# A nanobody against a bacterial integron cassette protein

The starting design is a nanobody (VHH) that meets a bacterial integron cassette protein with its CDR loops and part of its framework. None of these binders has been made or assayed; structures and outcomes alike are computed.

Target sequence, possibly a single domain: MKSLKRGKNTSKLEVTNISQHGFWILLSGKEYFLPFEKFPWFKNASIADLTNIKLLHKTHLYWPTLDVDLSTNIIENPENYKLIAS

Starting nanobody: QVQLVESGGGLVRTGGSLRLSCAASGSSSSSLIFKWYRQAPGLQREWIATISRRGRRIYASSVEGRFTGSRENEETVYLYLNNLEPEDTAVYYCEVLDTETDPTYWGQGTQVTVSS

A model of the two together, with the target as the first chain:
Amino acid sequence: MKSLKRGKNTSKLEVTNISQHGFWILLSGKEYFLPFEKFPWFKNASIADLTNIKLLHKTHLYWPTLDVDLSTNIIENPENYKLIAS
Amino acid sequence: QVQLVESGGGLVRTGGSLRLSCAASGSSSSSLIFKWYRQAPGLQREWIATISRRGRRIYASSVEGRFTGSRENEETVYLYLNNLEPEDTAVYYCEVLDTETDPTYWGQGTQVTVSS
Repeated sequence: MKSLKRGKNTSKLEVTNISQHGFWILLSGKEYFLPFEKFPWFKNASIADLTNIKLLHKTHLYWPTLDVDLSTNIIENPENYKLIAS
Repeated sequence: QVQLVESGGGLVRTGGSLRLSCAASGSSSSSLIFKWYRQAPGLQREWIATISRRGRRIYASSVEGRFTGSRENEETVYLYLNNLEPEDTAVYYCEVLDTETDPTYWGQGTQVTVSS
């Protein structure tokens, strides 16, 4: 039985770890932590919602079922942005 | 093919306010995400706001608290610029992303000039 190779054939983006404080994503070989305190739209999301993530236009992370869109720059430099939950 | 028209720019004094609009035409998609950018003379284009499909809004720290985005409908968004300062002088651009097909479209920009 052949196993699928993760991240080599389809996408360099996935959710890798979820805890009570936030979750981790893998993006192009680097891991980033998204704390629920700074990204509250994810706090009550299901595992299915969190793992349903797209990379659009190479610089845009989009969660279709949550309708959350964050640029990769925001994830890489969260201290430079003040995010407003709506 | 989507076409974007920004409008609402102009000359205002420090402390003044403007409402910018971005209207997308030619799209049959309800999956549009709108993003606002600005570019001052001699500087790189700066992202300042994102308005998602259902009106969720995210802002750059440089404009947080002073600028407010809103979505009127599937094809039109506004950016309210309040407490304007001379450093806000720039051409303001709208970008549209279609989450279903991953295209991006840009308008020609609208000039905002803030006098001291």

Numbering is sequential along each chain, and residues belong to the binder unless marked as the target's. In CDR2, S52, R54 and R56 gather around target D67, while R56 and I58 rest on target W41. I33 of CDR1 lies against target Y62 and D69, and CDR3 covers target H57, H60 and Y62. Framework residues W47, S61 and E64 meet the target's C-terminal stretch. The best design so far, initially this one, is called the reference.

## 1. R54->L + D98->N + T99->V

R54 forms a salt bridge with target D67, D98 has no steady partner, and T99 touches target Y62. The mutant is predicted to stick better than the starting design and becomes the reference. L54 gives up the salt bridge but keeps its backbone hydrogen bond, the N98 backbone bonds to target H57, and V99 spans target L56 and Y62. The wider hydrophobic contact may help, although no substitution is isolated.

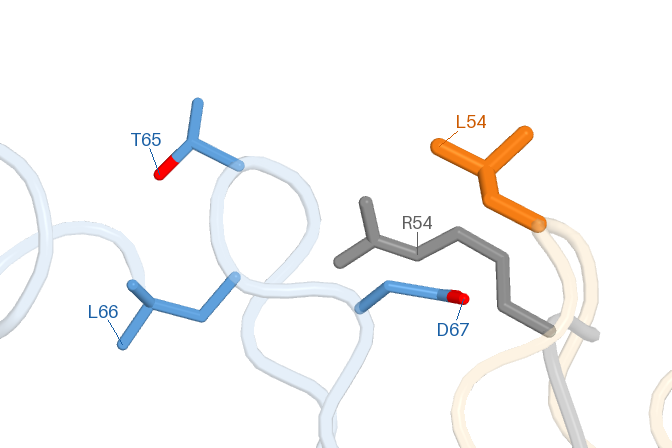
R54->L beside target T65, L66 and D67, with the old side chain gray, the new one orange and target residues blue. Throughout, dashed lines are the polar contacts of just the one model drawn; only those that persist from model to model count as bonds in the text.

## 2. K35->F + D102->Q

K35 in CDR1 hydrogen-bonds to target H60 and pairs with target D69, while D102 in CDR3 grazes target H57. Predicted affinity decreases. No reliable pose emerges, but phenylalanine can supply neither the charge nor the hydrogen bond of lysine, which may explain the loss.

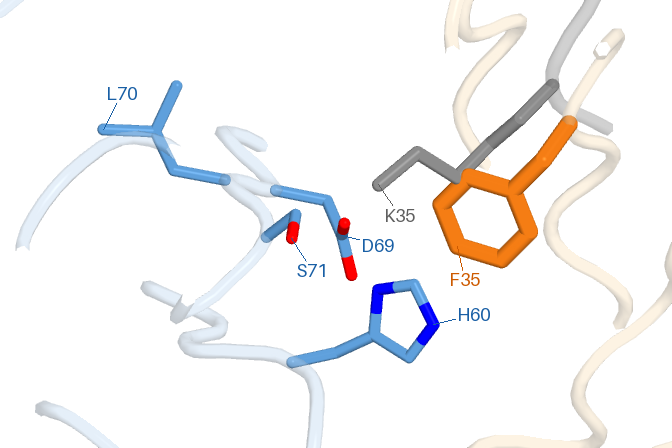
K35->F near target H60 and D69.

## 3. I58->L + T101->M

I58 rests on target W41 and V68, and the T101 backbone bonds to target H57. With these substitutions installed, the binder is expected to be inferior. L58 keeps target W41 but loses target V68, and M101 only brushes target H57. Side-chain shape may matter here as well as hydrophobicity.

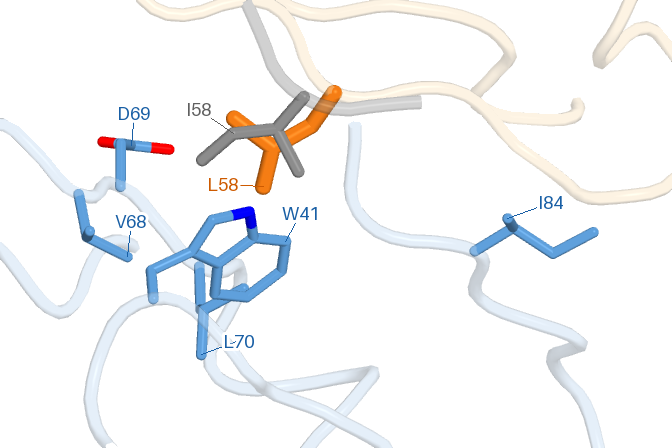
I58->L near target W41 and V68.

## 4. R56->Y + N98->T + T101->I

R56 bonds to the backbone of target L66 and lies along target D67 and V68. The N98 and T101 backbones bond to target H57. The computed effect is a reduction in binding. The pose is uncertain, but tyrosine may be too rigid to reach the target backbone as arginine does.

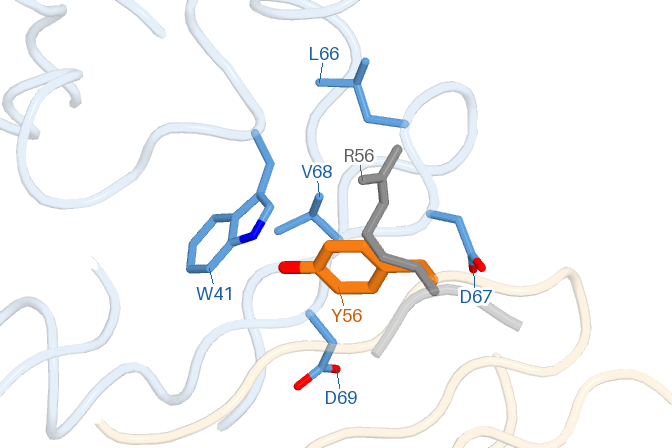
R56->Y, overlaid on the reference pose, with target W41, L66 and D67.

## 5. S52->R + Y59->V + N98->H

S52 hydrogen-bonds to target D67, Y59 skims target I84, and the N98 backbone bonds to target H57. The predicted verdict is a severely impaired binder. It cannot be placed reliably. Although arginine complements aspartate in charge, position 52 may lack room for it.

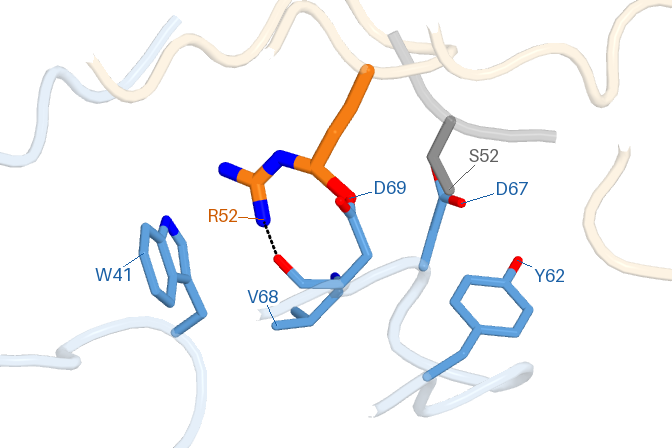
S52->R among target Y62, D67 and D69.

## 6. L54->I + G55->L + E95->R

L54 holds target D67, which G55 only brushes, and E95 in CDR3 hydrogen-bonds to target H60. This mutant is modelled as sticking less well than the reference. With no dependable pose, the cause is open: the CDR2 turn may need glycine's flexibility, or reversing the charge at 95 may disturb the contact with target H60.

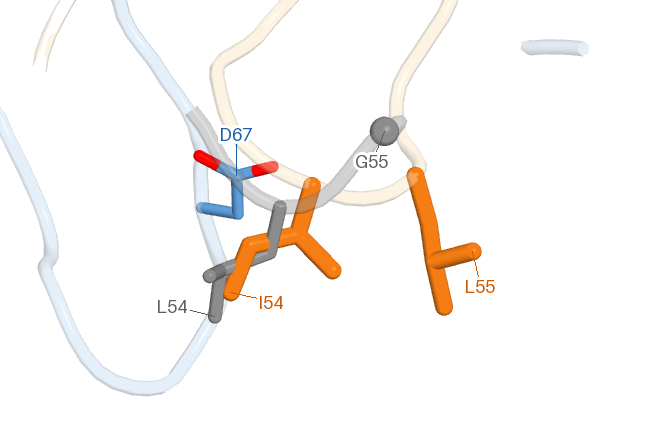
L54->I + G55->L beside target D67.

## 7. S52->G + R53->Q

S52 bonds to the side chain and backbone of target D67, which the R53 backbone also engages. Predicted affinity increases greatly, and this mutant becomes the reference.

G52 hardly touches target D67, while Q53 keeps the backbone bond. Elsewhere, R56 settles on target W41, Y59 pairs backbone to backbone with target A85, and S61 meets target L83. K35 loses its hydrogen bond to target H60, and W47 leaves target I74. Less bulk in CDR2 plausibly lets the binder seat better, though the two substitutions cannot be separated.

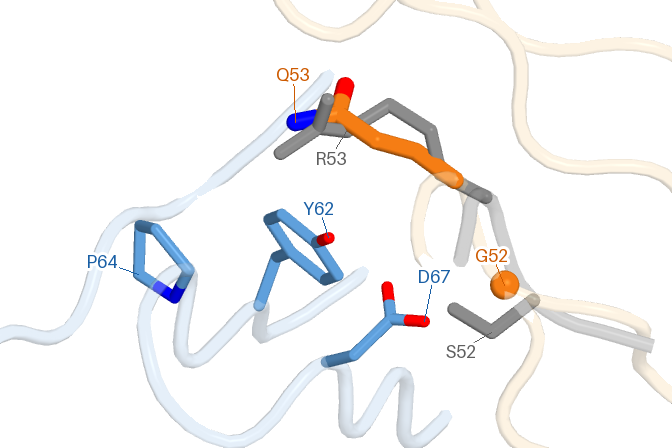
S52->G + R53->Q near target Y62, P64 and D67.

## 8. S30->G + R57->T + N98->D

S30 in CDR1 and R57 in CDR2 make no lasting contact, and N98 reaches target H57 through its backbone. So substituted, the binder is expected to be roughly equivalent, and the reference stays. G30 and T57 remain unengaged, and D98 keeps the backbone bond, which evidently does not require asparagine.

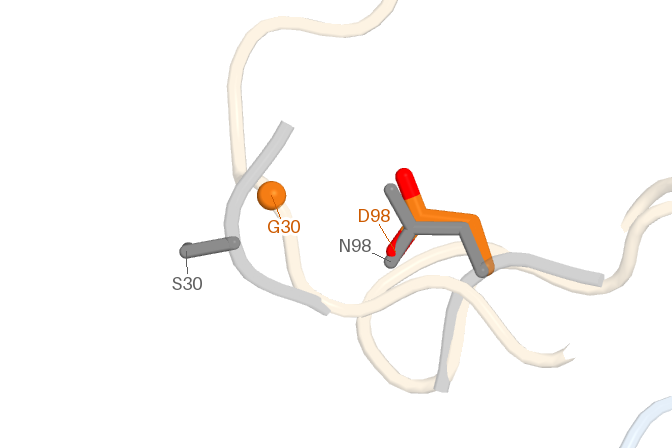
S30->G + N98->D, with no target residue close enough to draw.

## 9. R56->I + E95->K + T101->Y

R56 now contacts target W41, L66, D67 and V68. E95 grazes target H60, and the T101 backbone bonds to target H57. The computed effect is a large reduction in binding. No trustworthy pose is found, but isoleucine lacks arginine's reach and side-chain hydrogen-bond donors, and the charge reversal at 95 may add to the cost.

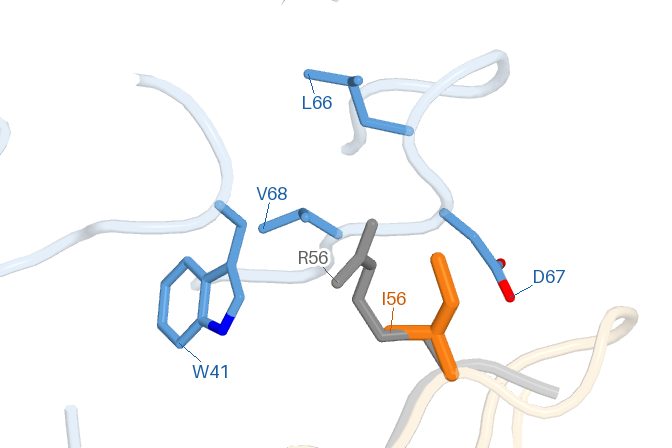
R56->I, overlaid on the reference pose, with target W41, L66, D67 and V68.

## 10. I33->K + Y59->Q + D102->Q

I33 lies against target Y62 and D69, Y59 pairs with the backbone of target A85, and D102 now hydrogen-bonds to target H57. The prediction is a greatly impaired binder. Its placement is unresolved; confining a charged lysine at position 33 may cost more than nearby target D69 repays.

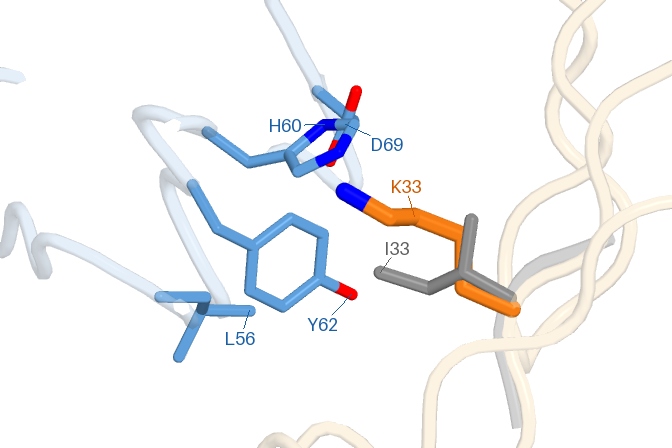
I33->K, overlaid on the reference pose, with target H60, Y62 and D69.

## 11. Q53->V + V99->F

The Q53 backbone bonds to target D67, and V99 covers target L56 and Y62. The mutant is predicted to stick about as well as the reference and is not carried forward. V53 keeps the bond, and F99 extends to target K54 without evident benefit. Valine probably covers enough of this patch already.

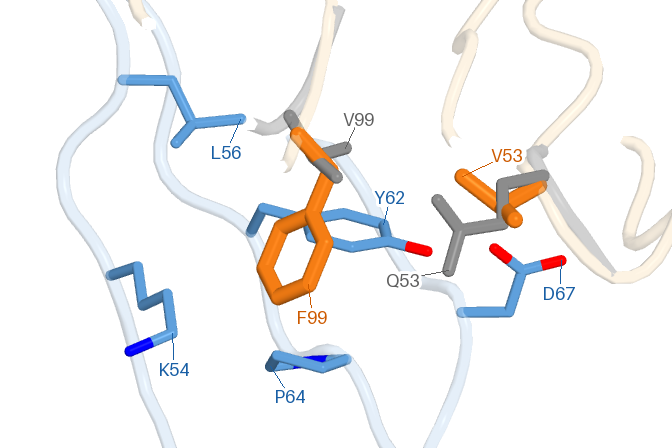
Q53->V + V99->F with target K54, L56, Y62 and D67.

## 12. L54->A + R56->V + D102->Q

L54 and R56 flank target D67, R56 also reaches target W41, L66 and V68, and D102 bonds to target H57. Computed affinity falls sharply. The pose is undetermined, but shorter side chains at 54 and 56 would probably leave the surface around target D67 poorly covered.

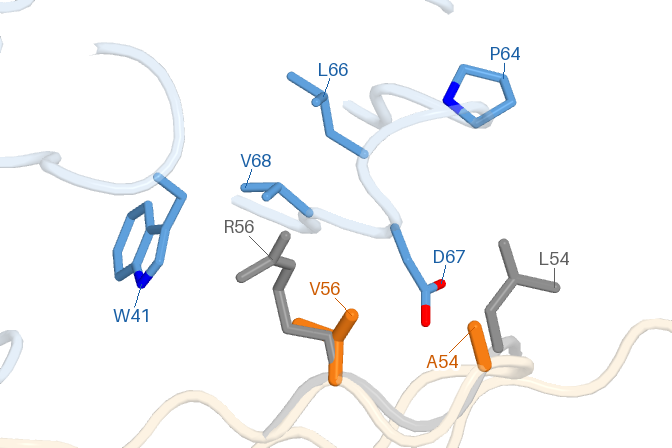
L54->A + R56->V, overlaid on the reference pose, with target W41, L66 and D67.

## 13. G52->D + L54->V + I58->V

G52 and L54 sit by target D67, and I58 rests on target W41 and V68. With these substitutions, the binder is expected to be far inferior. No clear pose results. Aspartate at 52 could crowd and repel target D67, while both valines offer less packing surface.

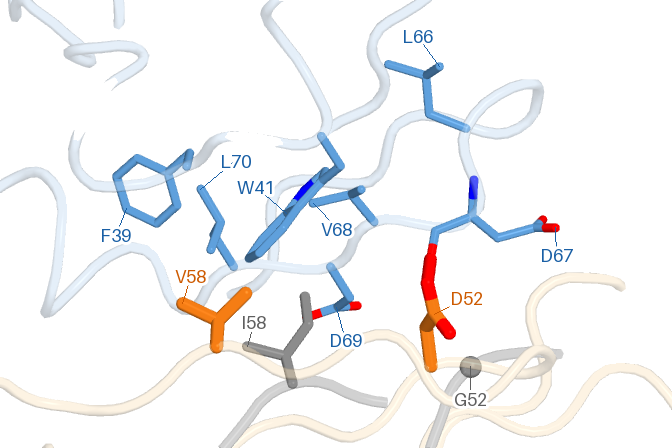
G52->D + I58->V with target W41, D67 and V68.

## 14. I58->A + Y59->L + P103->I

I58 covers target W41 and V68, the Y59 backbone pairs with target A85, and P103 in CDR3 skims target H57. The modelled effect is a steep loss of binding. The geometry is uncertain, though alanine is probably too small to fill the hydrophobic site at 58.

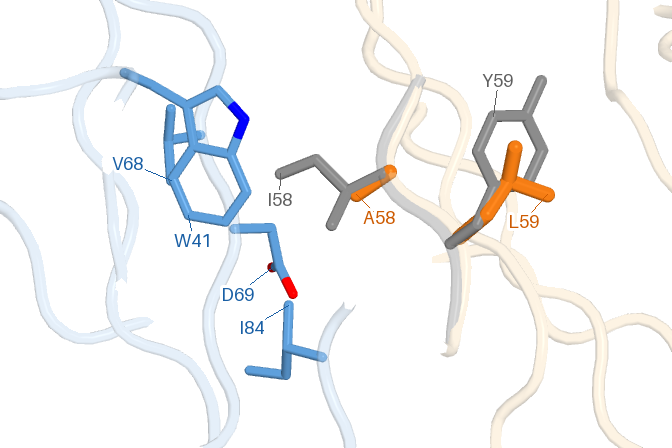
I58->A + Y59->L, overlaid on the reference pose, with target W41, V68 and I84.

## 15. Q53->R + L97->S + T104->S

The Q53 backbone bonds to target D67. In CDR3, L97 leans on target H57 and H60, and T104 on target H57. The computed verdict is a much weaker binder. R53 adds hydrogen bonds to target Y62 and P64, but S97 loses target H60, S104 scarcely reaches target H57, and framework contacts with the target's tail loosen. Lost packing appears to outweigh the new polar bonds.

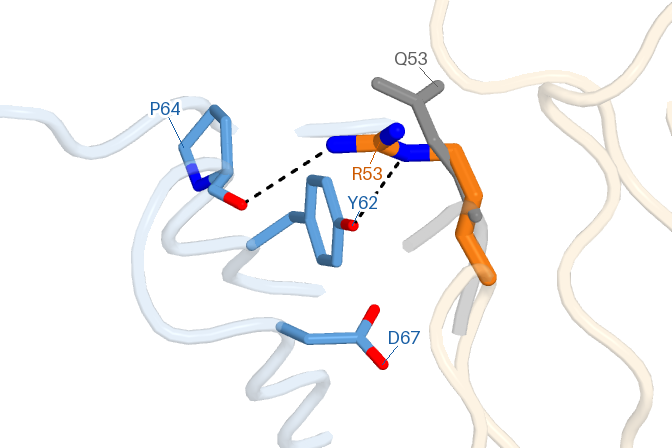
Q53->R near target Y62, P64 and D67.

## 16. I58->Y + D102->S

I58 sits on target W41 and V68, and D102 bonds to target H57. This mutant is predicted to stick far less well than the reference. Y58 keeps its neighbours and bonds to the backbone of target D69, but the binder shifts, losing backbone pairing with target L83 and A85. S102 loses the bond to target H57. The bulky ring may push the binder out of register.

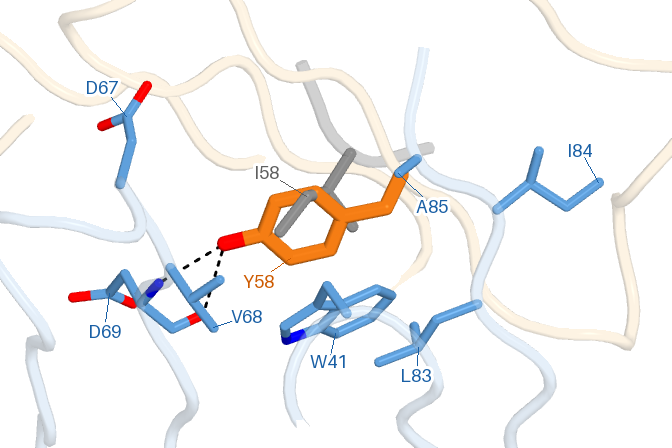
I58->Y with target W41, V68, D69 and L83 to A85.

## 17. L54->W + G55->Q + R56->A

All three backbones bond to target D67, and R56 also contacts target W41, L66 and V68. Predicted affinity drops steeply. No pose is credible enough to show why, but losing both the flexible glycine and the long arginine may undo the turn that cradles target D67.

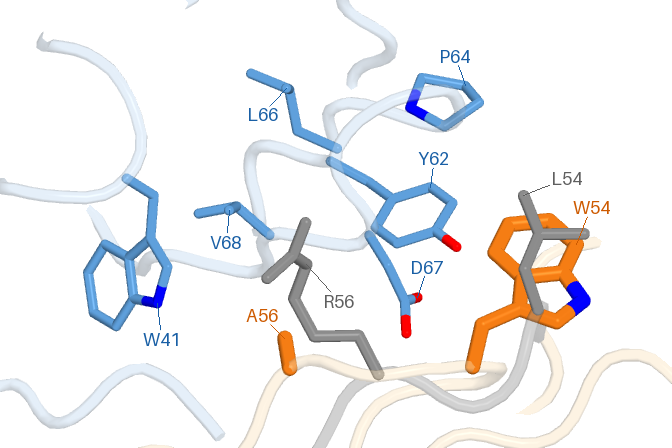
L54->W + R56->A with target W41, L66 and D67.

## The resulting design

The best design is mutant 7, which carries S52->G + R53->Q + R54->L + D98->N + T99->V. It is predicted to bind far better than the start, with moderate confidence in the modelled interface.

Final sequence: QVQLVESGGGLVRTGGSLRLSCAASGSSSSSLIFKWYRQAPGLQREWIATIGQLGRRIYASSVEGRFTGSRENEETVYLYLNNLEPEDTAVYYCEVLNVETDPTYWGQGTQVTVSS

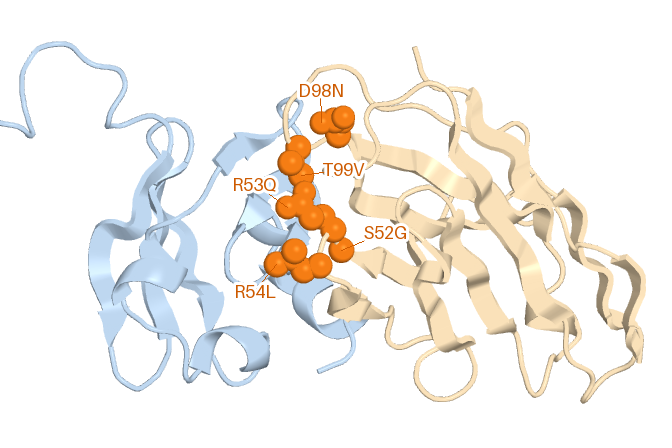
The whole complex, target pale blue and binder pale orange, with side chains that differ from the start as orange spheres.

## What this target wants

The predictions favor a CDR2 turn that offers the backbone of residues 53 to 56 to target D67, with glycine at 52 and 55; a salt bridge from 54 is dispensable. Beside it, they favor the long R56 and the branched I58 against target W41 and V68, leaving Y59 and S61 to pair with the backbone of the target's tail.

Across target L56, H57, H60 and Y62, they favor hydrophobic side chains at 33, 97 and 99, supported by K35 opposite target D69 and D102 opposite target H57. Positions 30, 53, 57, 98 and 99 tolerate some variation.

Because substitutions come in groups, the cautions are inferences. The predictions argue against bulk or charge at 52, replacing R56, reshaping I58, positive charge at 33 or 95, and trading CDR3 packing for small polar side chains.